# Nanobody mutations against a RelE/ParE family toxin

The target was a type II toxin-antitoxin system RelE/ParE family toxin from Actinomycetes.

Target sequence: MSLAFEFHPEADAEFDADVFWYEDREPGLGRRFRMQVGAAVDAVVQDPEAWAVWPGWDREPVVRSKGVHSFSYRVVYFAQDDVLTIVAVANTKRRPGYWRDRVGV

Starting nanobody, numbered sequentially along the chain: QVQLQESGGGLVQPGGSLRLSCAASGFTSSKGSTSWVRQAPGEGREWVSTIIDIFDSTYYADSVKGRFTIARDNVKNTLYLLMDSLKSDDTAVYYCARAKGSDSGTLYWGQGTQVTVSS

The predicted pose of the binder on its target:
């Protein structure tokens, strides 16, 4: 188990915005979205190496993703030096890899 | 300025209870996790417990499961570790640890608080 878990600041802000967007569309939908993202994060935290490497990713740190149930989103993350970092809660309809600049050297 | 400060340690008899506190400031994201990690004399650091605030997810090492409870007060930005049924094996310096919320992977640690379980 990693010693720490963190959201990249841009992922933090984007996730909040998407939760509010869903809640505005339908009462309770934002809560459900947040709950499904939480379930994906739970799976990632418990076994960070179990999930698919981002297509074509060939450098360190290894970037992986986990699908979010019932929503067209993926939790994109890497684990390095005992810290697991969420670099995006990525809507799969956005340009693939828009978050690449959030991954450190 | 990132800062973590642990408190609440002390001397307690086996079977006793303690509540540790960790005050945190200077972190850029409120969605990160905070962990308790302990180190007994002459041993490496041992992960104890983690909470992920935004999802209300808690995690425990098998050695403490059922005896320790991690909880947070987001208004005070304070983390607690409630320790019940303490055993001599729980004697250690207890640290809280958290990442700053950058892509650096850097962990920040407090100074630690001593817990001693002795007959």
């Amino acid at each position: 188990m990693s010693l720490a878990f963190e959201f990249h600041p841009e992922a933090d802000a984007e996730f909040d915005a998407d939760v509010f967007w869903y809640e505005d569309r339908e009462p309770g939908l934002g809560r459900r979205f947040r709950m499904q993202v939480g379930a994906a994060v739970d799976a990632v935290v418990q076994d960070p190496e179990a999930w698919a490497v981002w297509p074509g990713w060939d450098r360190e740190p290894v970037v992986r993703s986990k699908g979010v149930h019932s929503f067209s989103y993926r939790v994109v993350y890497f684990a390095q030096d005992d810290v697991l970092t969420i670099v995006a809660v990525a809507n799969t309809k956005r340009r693939p890899g828009y978050w690449r600049d959030r991954v450190g050297v | 300025q990132v800062q973590l400060q642990e408190s609440g340690g002390g001397l307690v008899q086996p079977g006793g209870s303690l509540r540790l506190s960790c005050a945190a400031s200077g972190f850029t994201s409120s969605k990160g996790s905070t962990s308790w990690v302990r180190q007994a004399p002459g041993e490496g650091r041992e992960w104890v417990s983690t909470i992920i605030d935004i999802f209300d997810s808690t995690y425990y090492a098998d050695s403490v499961k059922g005896r320790f409870t991690i909880a947070r007060d987001n208004v005070k930005n304070t983390l607690y570790l409630l320790m019940d049924s303490l055993k001599s094996d729980d004697t250690a310096v207890y640290y809280c640890a958290r990442a700053k919320g950058s892509d650096s992977g850097t962990l920040y640690w407090g100074q630690g608080t001593q817990v001693t379980v002795s007959s």

All structures and binding effects were predicted by computation rather than measured.

## I54Q

Carrying I54Q, the binder was predicted to attach less firmly than its parent, the starting design. In CDR2, isoleucine had rested against target F15. Glutamine met target F7 instead, and binder K31 lost contact with both rings. A polar amide probably suited this aromatic patch poorly, and the parent was retained.

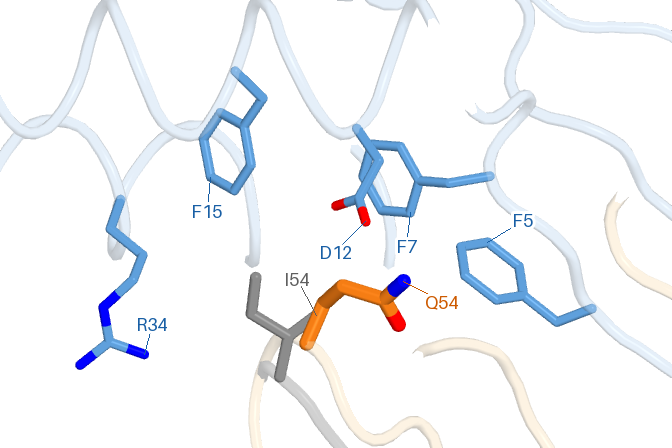
I54Q near target F7 and F15, with the old side chain gray, the new one orange and target residues blue. Dashes in these pictures mark polar contacts in a single prediction; the discussion ignores those that don't recur across predictions.

## I54M and K100S

The I54M/K100S variant was predicted to bind about as tightly as the parent and was not kept. Methionine touched target F7 as well as F15, and its backbone hydrogen-bonded to target R34. In CDR3, K100 had only grazed target E6, and serine made no stable contact. The added interactions brought no evident net benefit.

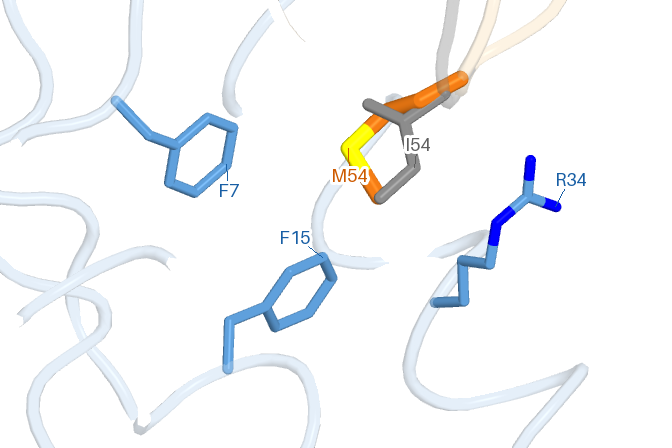
I54M beside target F7, F15 and R34.

## F55L and Y59N

Together, F55L and Y59N seemed to diminish predicted affinity sharply and were rejected. In CDR2, F55 had nestled among target F7, F15, R34, V37, G38 and V41. Binder Y59 had lain against target M1, V45 and Q46 and hydrogen-bonded to target D42. The variant could not be placed reliably, perhaps because both aromatic anchors were gone.

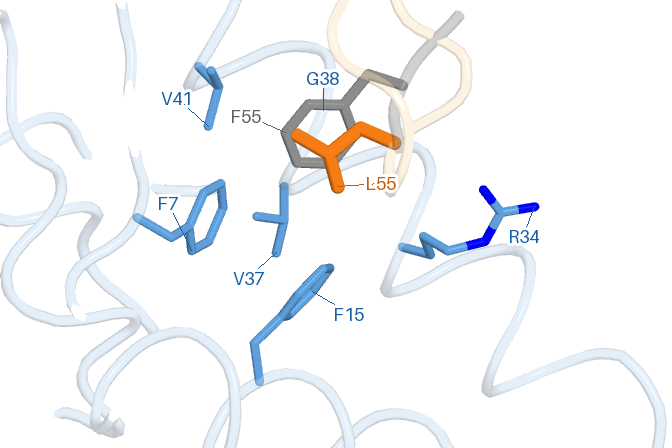
F55L with target F7, F15, R34, V37, G38 and V41.

## S33G

S33G appeared to help predicted binding, and this variant became the parent. In CDR1, glycine preserved the backbone-to-backbone hydrogen bond with target F5, a strand residue, but gave up serine's packing and side-chain hydrogen bond there. Removing the side chain may have let the backbones pair more comfortably.

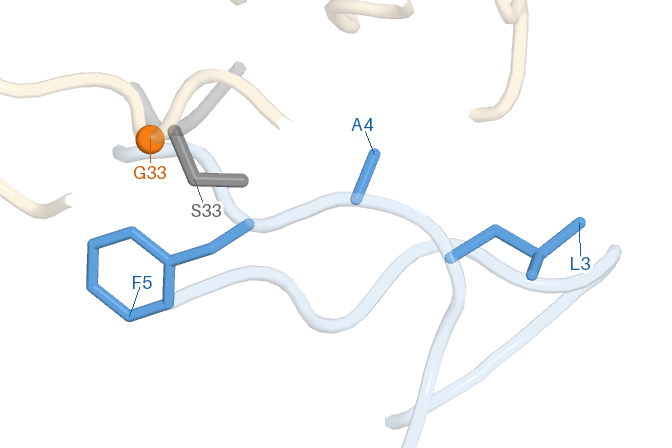
S33G alongside target L3, A4 and F5.

## G32F

Once G32F was introduced, the nanobody became a weaker binder in the prediction, so glycine stayed. Both residues at this CDR1 position merely brushed target F5 and E6. The ring apparently added bulk without finding a surface to cover.

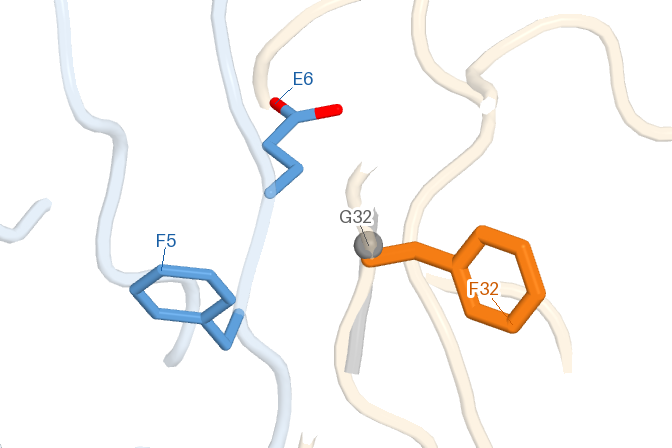
G32F near target F5 and E6.

## G33L and Y59H

Modelling of G33L with Y59H indicated severely impaired binding, and the pair was discarded. Leucine kept the backbone bond to target F5 and added packing against target A4 and F5. Histidine retained only target Q46, losing tyrosine's contacts with target M1, D42 and V45, although binder S57 gained a hydrogen bond to target D42. Either crowding at the strand or the loss of tyrosine could have been responsible.

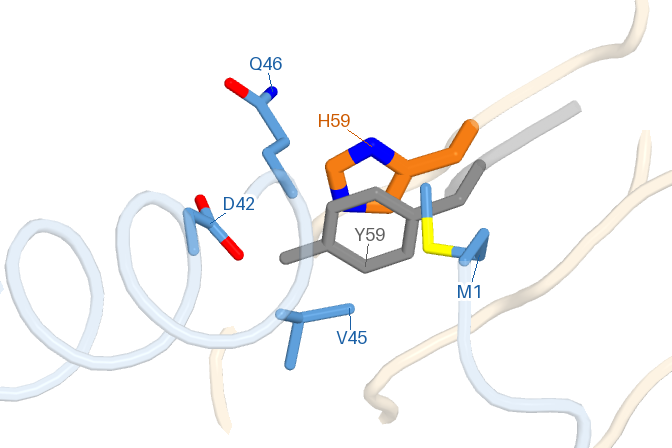
Y59H with target M1, D42, V45 and Q46.

## S35I and L107Y

With S35I and L107Y, the binder was expected to attach far less firmly, and neither was retained. Binder S35 had hydrogen-bonded to the backbone of target L3, which isoleucine's side chain cannot do. In CDR3, L107 had contacted target L3 and V83. No dependable binding arrangement emerged, leaving the new contacts unknown.

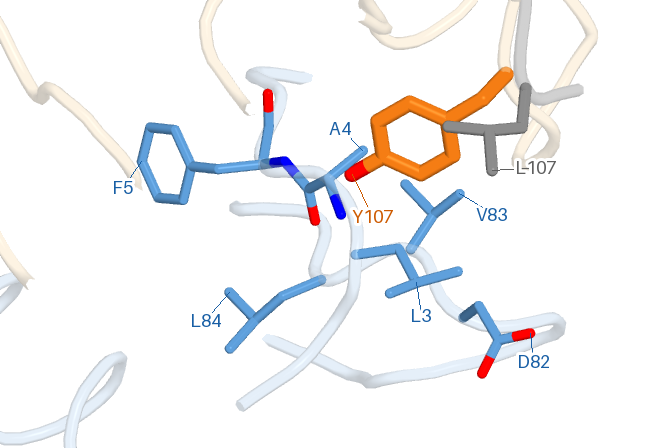
L107Y, with the variant overlaid on the parent's pose, near target L3, A4 and V83.

## I52F

The I52F variant was predicted to bind much less tightly than the parent and was dropped. In CDR2, isoleucine had touched only target F5, whereas phenylalanine also reached target E6, F7, V41 and V45. Other binder residues gained contacts too, but K31 lost target F15 and Y59 lost target Q46. The larger ring may have distorted the surrounding fit despite touching more of the target.

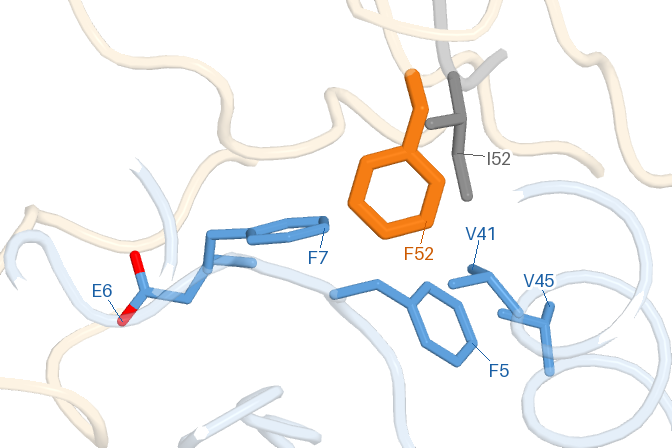
I52F among target F5, E6, F7, V41 and V45.

## T50S and L107Y

T50S with L107Y seemed to reduce computed affinity greatly, so the parent stood. In CDR2, T50 had leaned on target M1, while serine only skimmed target L3. Tyrosine kept target V83 but exchanged target L3 for A4, and framework W109 also lost target L3. A looser hold on the target's N-terminus was a plausible cause, though neither mutation was tested alone.

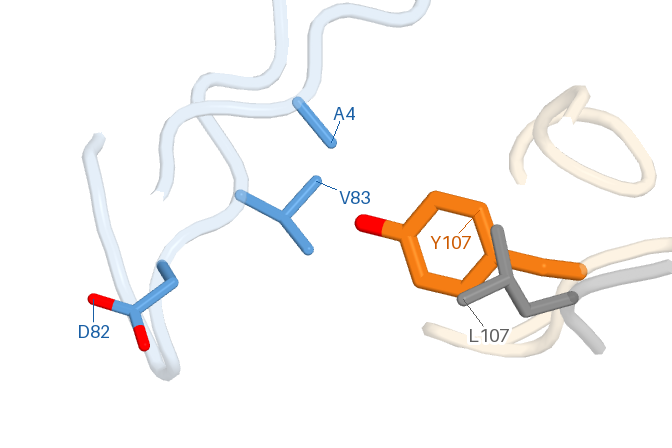
L107Y, with the parent overlaid on the variant's pose, near target A4, D82 and V83.

## G32N

G32N appeared to favor binding in the model and was carried forward. Where glycine had made little contact, asparagine packed against target E6 and hydrogen-bonded to the backbone of target F7, although binder L107 lost target L3. Unlike phenylalanine, the small amide offered the strand a polar partner, which probably explained their opposite effects.

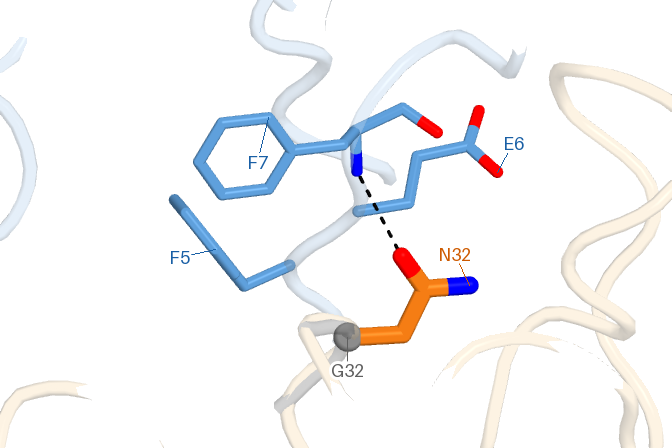
G32N alongside target F5, E6 and F7.

## G105L

After G105L was introduced, the nanobody became a weaker predicted binder, and the mutation was rejected. The backbone of this CDR3 glycine had hydrogen-bonded to target E6. Leucine lost that bond and scarcely reached target E6 and T85, suggesting that the loop's shape had depended on glycine's flexibility.

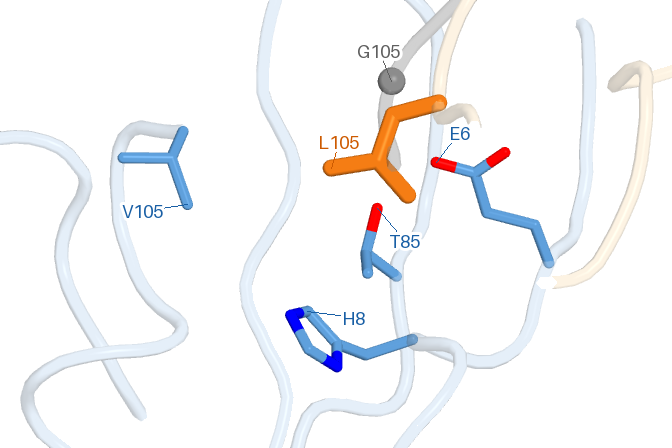
G105L near target E6, H8 and T85.

## S30D and I54Y

The model indicated improved binding for S30D with I54Y, and both entered the parent. Neither residue at CDR1 position 30 contacted the target consistently. Binder I54 had by now settled against target R34, with a backbone hydrogen bond to it. Tyrosine lacked that bond but covered both target F15 and R34, while binder F55 lost the arginine. An aromatic ring plausibly suited both partners, though a contribution from D30 could not be excluded.

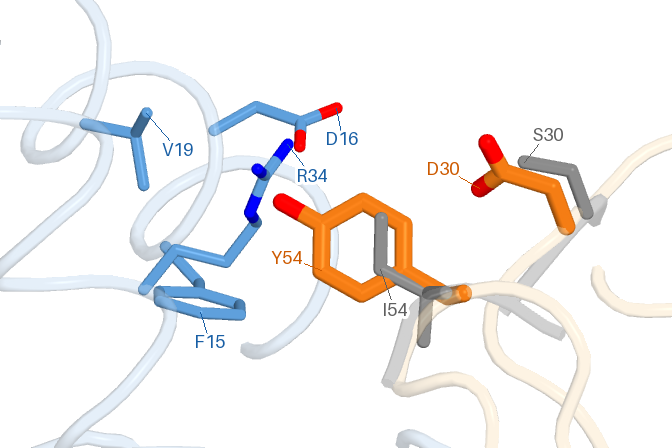
I54Y and S30D with target F15, D16, V19 and R34.

## D103G and L107I

Bearing D103G and L107I in CDR3, the binder was predicted to attach more firmly and became the parent. Aspartate had made no lasting contact. Now the backbones of binder G101, S102 and G103 hydrogen-bonded to target E6, replacing bonds from binder S104 and G105. Isoleucine kept leucine's contact with target A4 and added target V83. Less negative charge near the glutamate, a more pliable loop and better hydrophobic packing could each have contributed.

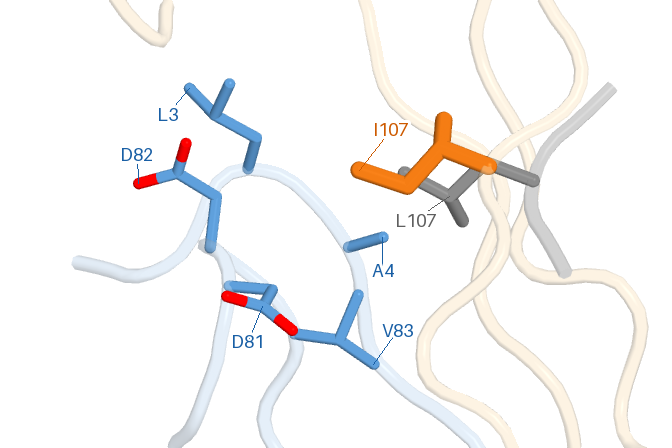
L107I near target L3, A4 and V83.

## F55L and G103N

The F55L/G103N variant bound far less tightly than the parent in the model and was discarded. Leucine retained target F15, G38 and V41 but lost target F7 and V37, apparently underfilling the site. Binder N103 only grazed target G104, and the backbone bonds from positions 102 and 103 to target E6 disappeared. A new hydrogen bond from binder S57 to target D42 did not compensate.

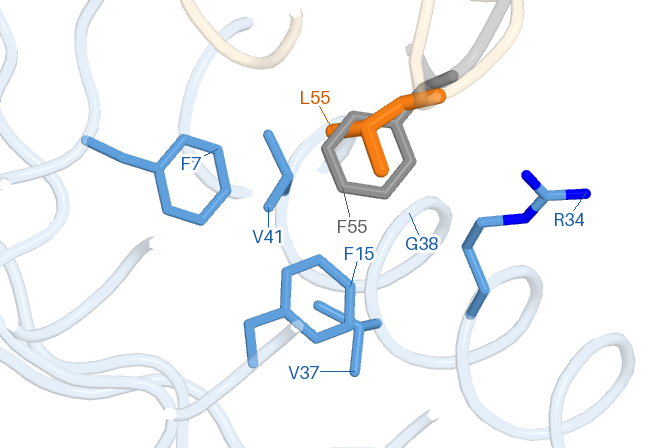
F55L among target F7, F15, V37, G38 and V41.

## G103L

G103L seemed to lower predicted affinity, so glycine remained. Leucine made only glancing contact with target E6, and positions 102 and 103 of the binder again lost their backbone bonds to it. As with aspartate and asparagine, a side chain here probably disfavored the turn that formed those bonds.

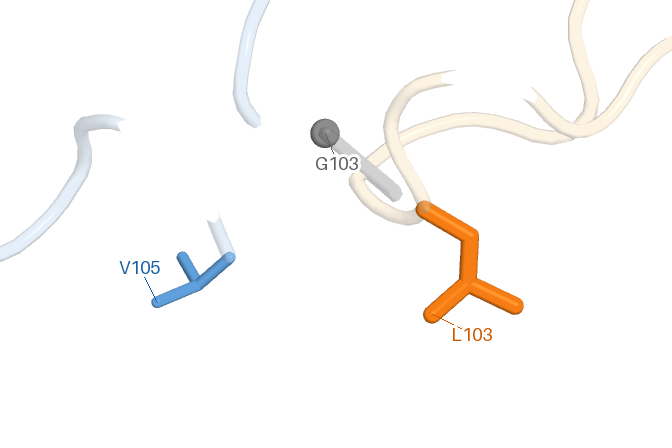
G103L, with the parent overlaid on the variant's pose, near target V105.

## F55Y

F55Y appeared neutral for predicted binding and was not adopted. Tyrosine kept target F15, G38 and V41, lost target F7 and V37, and gained packing against target R34 and hydrogen bonds to the backbones of target R34 and G38. The polar gains may have balanced the lost hydrophobic contact.

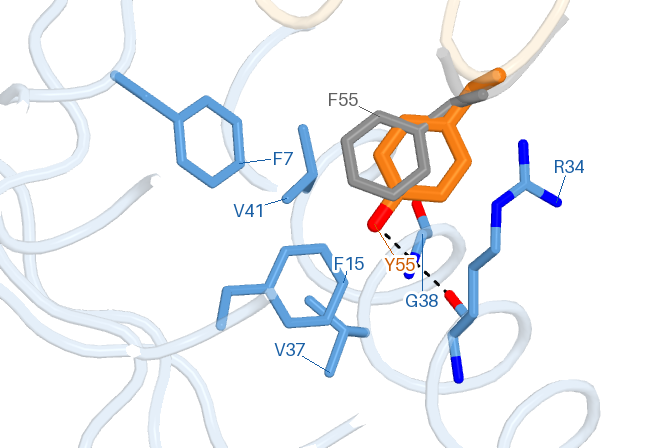
F55Y with target F7, F15, R34, V37, G38 and V41.

## S102D and T106S

Once S102D and T106S were introduced into CDR3, predicted binding became neither tighter nor weaker, and the parent was kept. Aspartate placed a negative charge near target E6, which lost its bonds to the binder backbone at positions 102 and 103. Neither residue at binder position 106 engaged the target steadily. The contacts did not explain this tolerance.

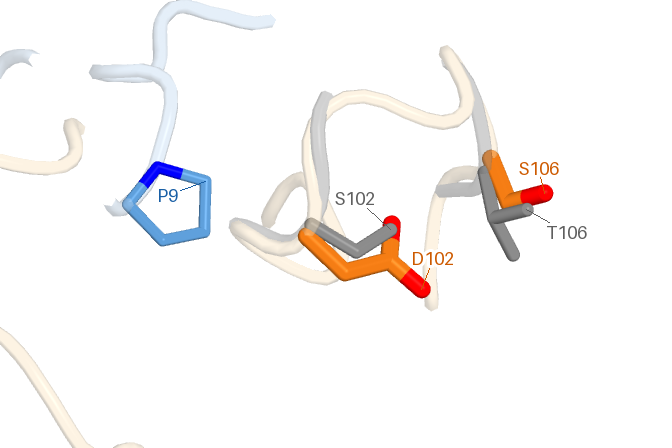
S102D and T106S with target P9.

## S35Y

Modelling of S35Y showed greatly impaired binding, and serine was retained. Tyrosine traded the hydrogen bond to the backbone of target L3 for packing against target L3 and A4, while binder framework residues V37 and W109 lost target L3. The ring probably displaced that leucine from its seat on the framework.

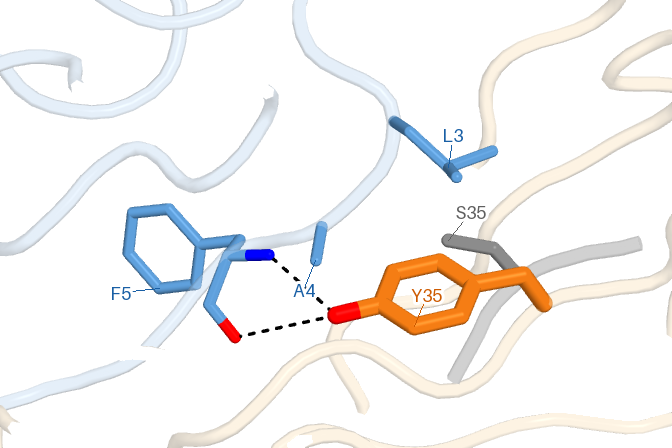
S35Y beside target L3, A4 and F5.

## The design combining S30D, G32N, S33G, I54Y, D103G and L107I

The best design was predicted to bind far better than the starting nanobody, with a confidently modelled interface.

Final sequence: QVQLQESGGGLVQPGGSLRLSCAASGFTSDKNGTSWVRQAPGEGREWVSTIIDYFDSTYYADSVKGRFTIARDNVKNTLYLLMDSLKSDDTAVYYCARAKGSGSGTIYWGQGTQVTVSS

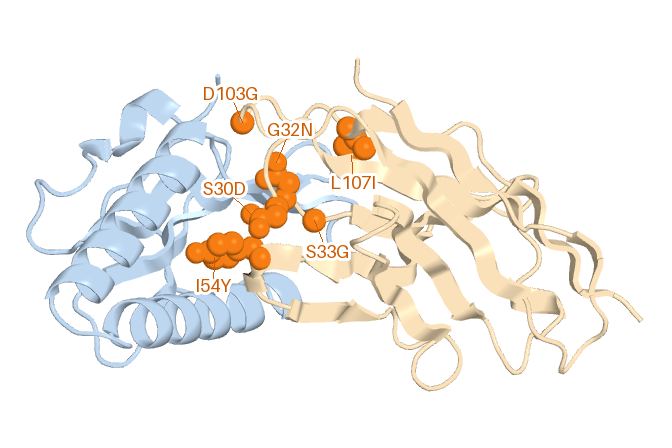
The final complex, with the target pale blue, the binder pale orange and mutated side chains as orange spheres.

Along the target's N-terminal residues L3 to F7, the predictions favored small binder residues that supported hydrogen bonds: N32, G33 and S35, with glycines at 103 and 105 in the loop beside target E6. Against the target's helices, they favored aromatics on the binder: Y54, phenylalanine or tyrosine at 55, and Y59, though much of that evidence came from paired mutations. Binder I52 and I107 supplied compact hydrophobic packing. Among binder positions never varied, K31 formed salt bridges with target D12 and D16, while V37, W47 and W109 surrounded target L3.

The predictions disfavored bulky rings at binder positions 32, 35 and 52, glutamine at 54, and leucine at 103 or 105. Leucine at 55 and tyrosine at 107 also fared poorly in every pairing tried. Overall, they favored a close backbone fit along the target's strand over extra contacts from larger side chains.